# Shaping a nanobody against rhodocoxin

An arginine stands in a surface loop of rhodocoxin, a bacterial protein, in a patch that also holds several glutamates, a proline and a few leucines. Which side chains should a nanobody offer this target? All structures and binding effects here are inferred by computation, not observed in an experiment.

The target sequence: MPQITYIDSDGNKHQVELPLGATIMEGAVQNDIKGIIAECGGSCMCATCHCYIAEDYLDKLPEMEEEEDEMLEGAVAPRTERSRLGCQVRISNALDGLVVEIPQEQ

The starting nanobody: EVQLVESGGRLVRTGGSLRLSCAASGDTLRHYLVGWFRQAPGKEREVVAEILVNRGPTWHADFVKGRFTISRDNAKNTVYLQMNSLKPEDTAVYYCAAIKWRFGSPGEDHWGQGTQVTVSS

Residues are numbered sequentially along each chain, not by an antibody scheme. Every change is made in the binder, and each round is compared with the parent, the best design so far.

## Round 1: W59T/G107Y

The starting design has no reliable placement on the target, so the contacts of its W59 in CDR2 and G107 in CDR3 are unknown. Is W59T/G107Y beneficial, detrimental or neutral?

The prediction is detrimental. The variant cannot be placed reliably either, and neither change can be blamed alone.

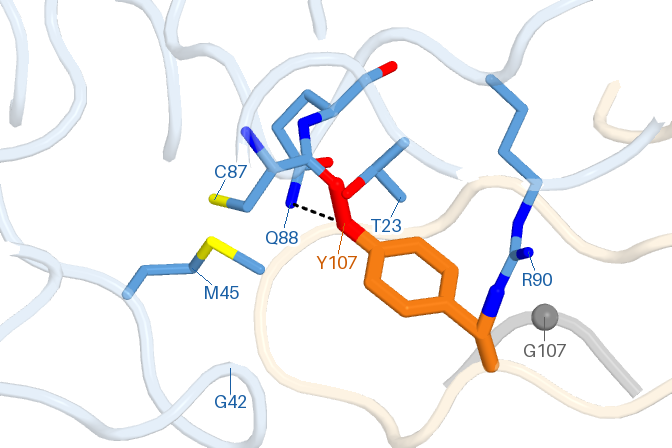
G107Y near target M45, Q88 and R90, with the old side chain gray, the new one orange and target residues blue. Dashes in these pictures mark polar contacts in a single prediction; the text counts only contacts that most of the models share.

## Round 2: H31R/W101L

CDR1 gains an arginine, and a CDR3 tryptophan shrinks to leucine. Neither old residue has known contacts. Is H31R/W101L expected to increase affinity?

No, little difference is expected. The binding geometry remains uncertain, and the parent stays.

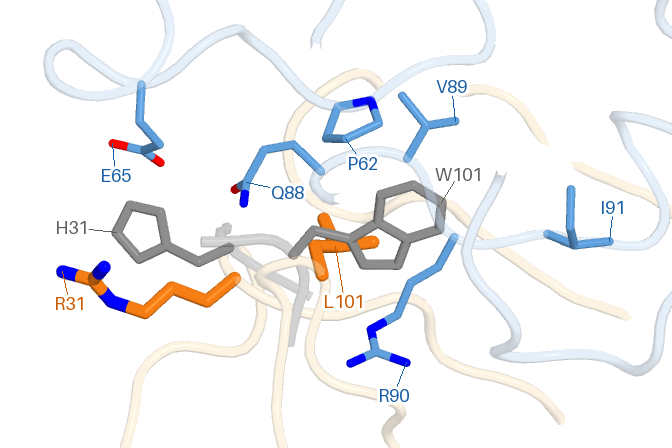
H31R/W101L with target P62, E65, Q88 and R90.

## Round 3: W59T/K100Y

CDR2 loses an aromatic ring while CDR3 gains one in place of lysine, both at positions without known partners. Before you order W59T/K100Y, would you expect it to hurt binding?

Yes, predicted binding suffers. Both pairs containing W59T have now lost ground, which casts suspicion on that change without isolating it.

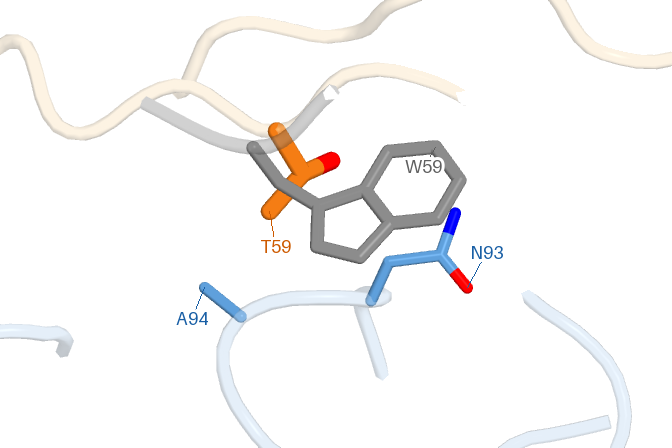
W59T with target N93 and A94.

## Round 4: I99Q

Binder I99, at the start of CDR3 and without assigned contacts, becomes a polar glutamine. Would you call I99Q beneficial, detrimental or neutral?

It is computed to be detrimental. The position may prefer a hydrophobic side chain, though no dependable structure shows why.

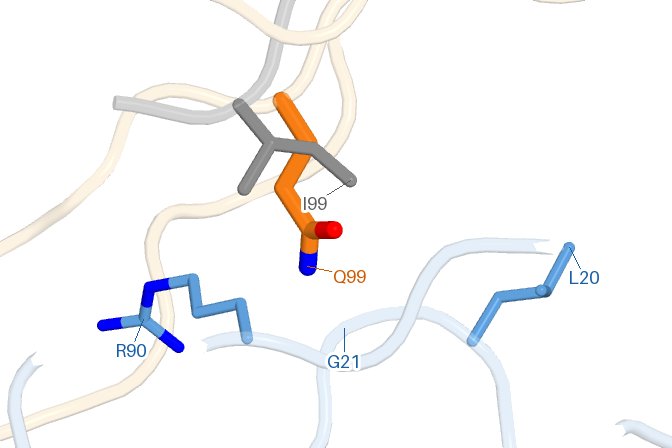
I99Q with target L20, G21 and R90.

## Round 5: W59M

Binder W59, its partners still unknown, becomes a flexible, nonpolar methionine. Should W59M raise affinity?

No, a decrease is expected. Contacts cannot explain it, but this single change suggests that being hydrophobic is not enough to replace the broad tryptophan ring.

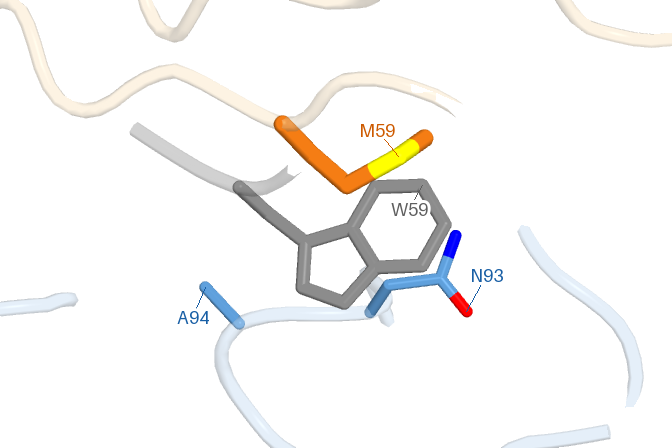
W59M with target N93 and A94.

## Round 6: E50L/W59E

CDR2 loses a negative charge at position 50 and gains one at 59, with no established contacts for either old residue. Does E50L/W59E hurt binding?

Yes, modelled binding weakens, and the placement stays uncertain. Losing the tryptophan could account for this, so the effect of E50L is unresolved.

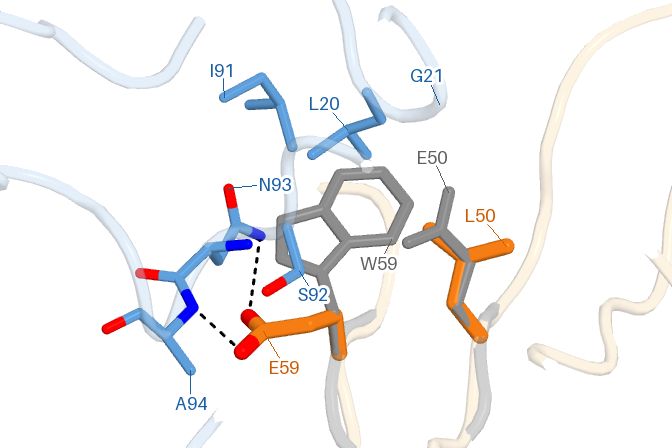
E50L/W59E with target L20, S92, N93 and A94, the old binder laid onto the new pose.

## Round 7: F103E/G107D

Two acidic side chains enter CDR3, replacing a phenylalanine and a glycine whose partners are unknown. Which describes F103E/G107D: beneficial, detrimental or neutral?

Neutral, by prediction. Neither design settles convincingly on the target, so this says little about what a formed interface would tolerate.

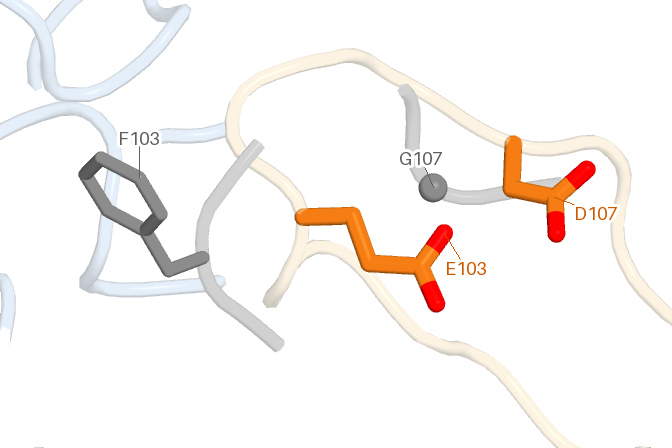
F103E/G107D with the old binder laid onto the new pose and no target residue close enough to draw.

## Round 8: L52I/N54S

In CDR2, leucine becomes its isomer and asparagine becomes the smaller serine, again with no contacts to guide you. Is L52I/N54S expected to increase affinity?

No, affinity is expected to fall. Without a trustworthy complex, the cause is unclear. The starting design is still the parent.

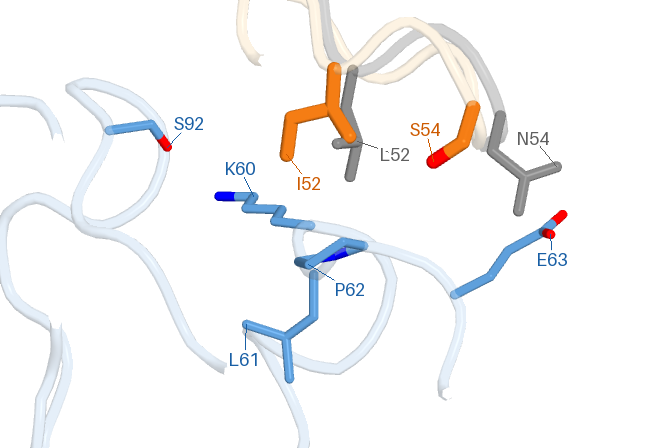
L52I/N54S with target K60, L61, P62, E63 and S92.

## Round 9: W101Q

The bulky W101 of CDR3, which has no defined partners, becomes glutamine. Before W101Q goes on your order sheet, does it hurt binding?

No, it is predicted to help greatly, and the variant becomes the parent. The nanobody now takes a well-defined position, with its Q101 against target P62 and R90. Tryptophan may have been too large here, but leucine brought no gain alongside H31R, so size is probably only part of the reason.

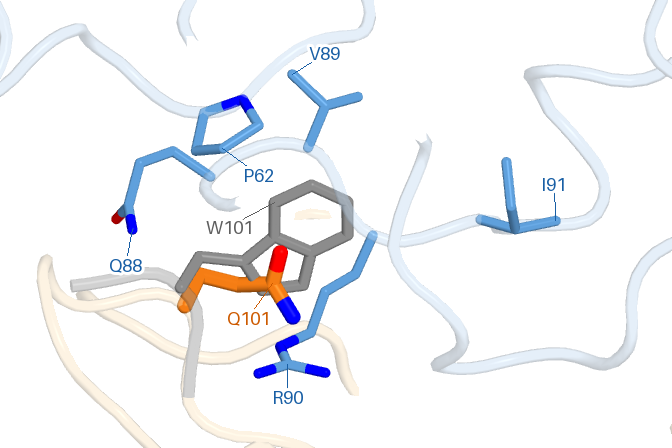
W101Q with target P62, Q88 and R90.

## Round 10: Q101V/D109F

Binder Q101 rests on target P62 and R90, while D109, later in CDR3, makes no lasting contact. Both become hydrophobic. Is Q101V/D109F beneficial, detrimental or neutral?

It is predicted to be beneficial, and both changes carry forward. V101 keeps the contact with target P62, F109 meets target L20, and binder I99 settles against target G21 and R90. Binder R55 leaves target P62, and binder P106 loses a backbone hydrogen bond to target R90. Covering the leucine with a ring plausibly helps, though the two changes are not tested separately.

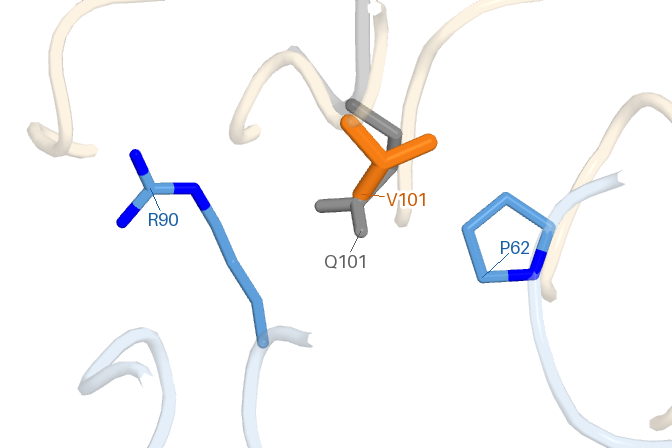
Q101V with target P62 and R90.

## Round 11: W59Q/G107Q

Binder W59 lies against target N93 and A94, and binder G107 just grazes target R90. Would you expect glutamine at both positions to increase affinity?

No, a large decrease is expected, and the defined binding geometry is lost. This fits the earlier setbacks on replacing W59, although a side chain at 107 might also crowd the interface.

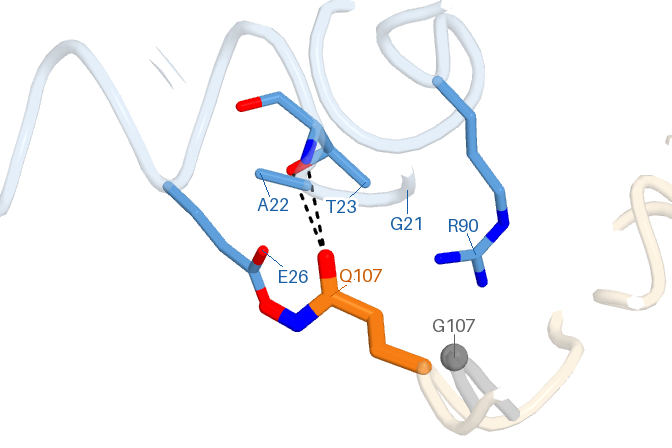
G107Q with target G21, T23, E26 and R90.

## Round 12: N54D/G104F

Binder N54 only brushes target E63, while G104 in CDR3 makes a backbone hydrogen bond to target Q88. Does N54D/G104F harm binding?

No, the modelled effect is essentially neutral, and the parent stays. D54 has no stable contact. F104 leans on target Q88 and R90, and binder R55 regains target P62, but binder F103 loses its packing against target C44, E68 and Q88. The new ring seems to gain at its neighbour's expense.

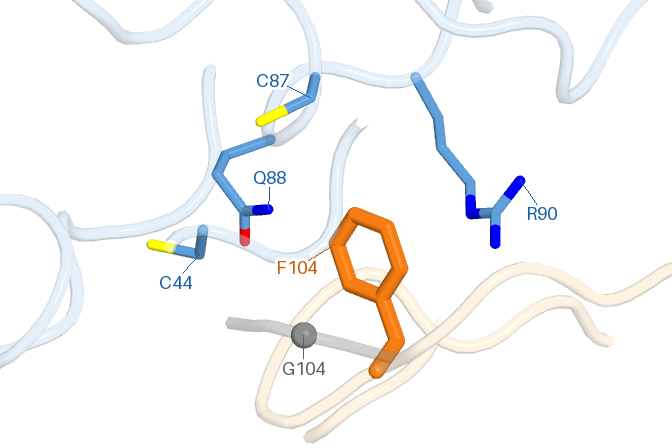
G104F with target C44, C87, Q88 and R90.

## Round 13: F103K

Binder F103 nestles among target C44, E65, E67, E68 and Q88. Lysine brings a positive charge to this acidic patch. Is F103K beneficial, detrimental or neutral?

The computed effect is detrimental. K103 forms a salt bridge with target E67 but packs only against that residue and Q88, and binder G104 loses its hydrogen bond to target Q88. An exposed charge pair probably cannot repay the lost packing, since even glutamates offer nonpolar stems to a ring. F103E was tolerated in round 7, but that parent had no defined interface to lose.

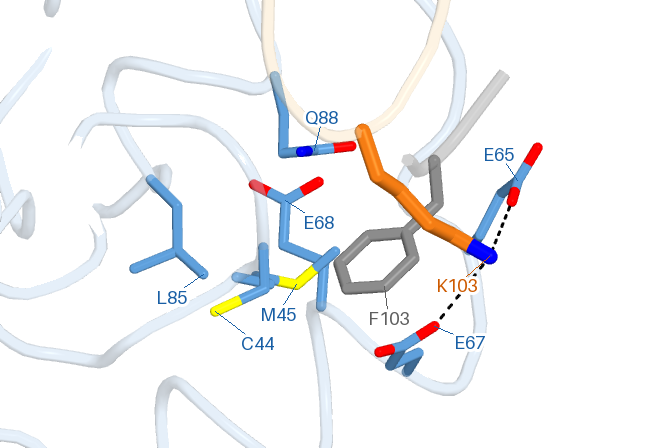
F103K with target C44, E65, E67, E68 and Q88.

## Round 14: K100S/F103L

Binder K100 makes only glancing contact with target R90, and binder F103 occupies the patch just described. Is K100S/F103L expected to raise affinity?

No, it should stay about level, so the parent is kept. S100 makes a backbone hydrogen bond to target R90. L103 packs against target C44, E67, E68 and Q88, with a backbone hydrogen bond to E65, while binder R102 loses its packing and salt bridge with that glutamate. Leucine appears to do much of the ring's nonpolar work, though the paired changes may offset each other.

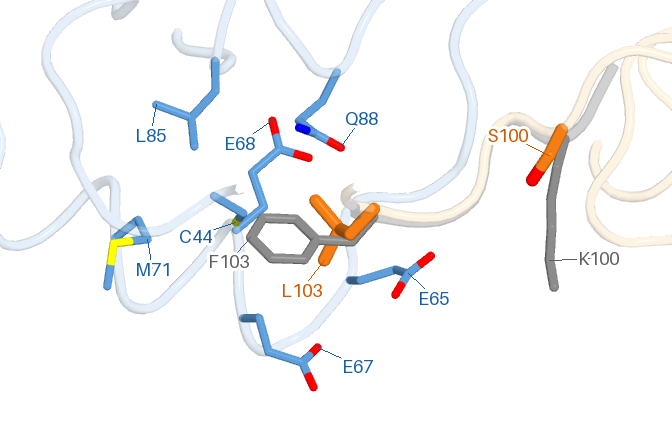
K100S/F103L with target C44, E65, E67, E68 and Q88.

## Round 15: N54R

Binder N54 hardly reaches target E63, and arginine is longer and positively charged. Before ordering N54R, should you expect it to hurt binding?

No, it is predicted to be essentially neutral, and it is not carried forward. R54 packs against target E63 and forms a salt bridge with it, and binder R55 picks up target P62. The cost of shedding water and restraining a long side chain may cancel the attraction.

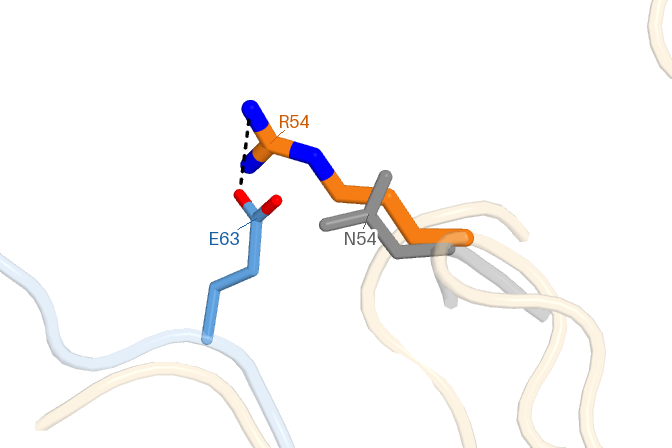
N54R with target E63.

## Round 16: N54S/P57V

In CDR2, N54 skims target E63, and P57 lightly touches target D59 and K60. Would you call N54S/P57V beneficial, detrimental or neutral?

The prediction is beneficial, and the variant becomes the parent. V57 packs against target K60, S54 just brushes target P62, and binder E50 gains contact with target L20. Replacing the rigid proline may let the loop sit closer, but neither change is tested alone.

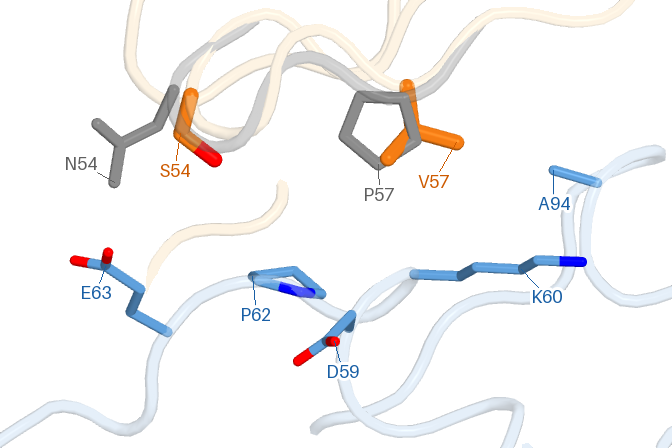
N54S/P57V with target D59, K60, P62 and E63.

## What this target wants

The round 16 design ranks best overall, with a confidently modelled interface and far better predicted binding than the start. It carries N54S/P57V/W101V/D109F.

Its sequence: EVQLVESGGRLVRTGGSLRLSCAASGDTLRHYLVGWFRQAPGKEREVVAEILVSRGVTWHADFVKGRFTISRDNAKNTVYLQMNSLKPEDTAVYYCAAIKVRFGSPGEFHWGQGTQVTVSS

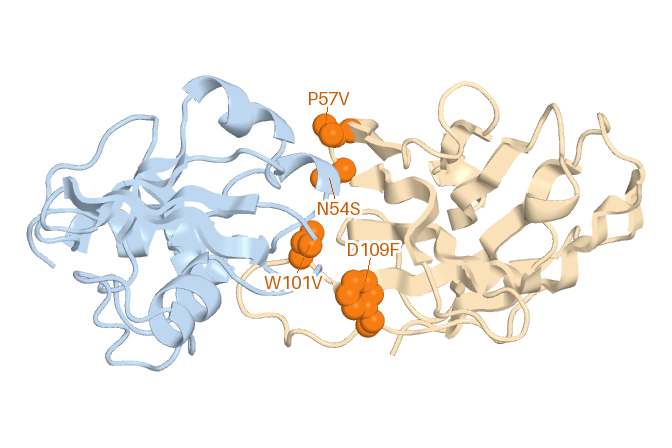
The final complex, with the target pale blue, the binder pale orange and side chains that differ from the start as orange spheres.

The predictions favor nonpolar cover for two target loop residues: L20, met by binder F37, V47 and F109, and P62, met by binder L52 and V101. They also favor tryptophan at binder position 59 against target N93 and A94, and isoleucine at 99 against target G21 and R90. Binder position 103 suits phenylalanine, or perhaps leucine, among target C44, Q88 and the glutamates, while valine at 57 fits against target K60.

Polar contacts complete the modelled interface. Binder E50 hydrogen-bonds to target N93, and binder R55 to the backbone of target L61. Binder F103, G104 and S105 make backbone hydrogen bonds to target E65, Q88 and R90, respectively, and binder R102 forms a salt bridge with target E65.

In the binder, the predictions argue against replacing W59, keeping tryptophan at 101, or putting glutamine at 99 or lysine at 103. Although the site is acidic, new salt bridges from positions 54 and 103 bring no predicted gain, and close packing appears the better guide.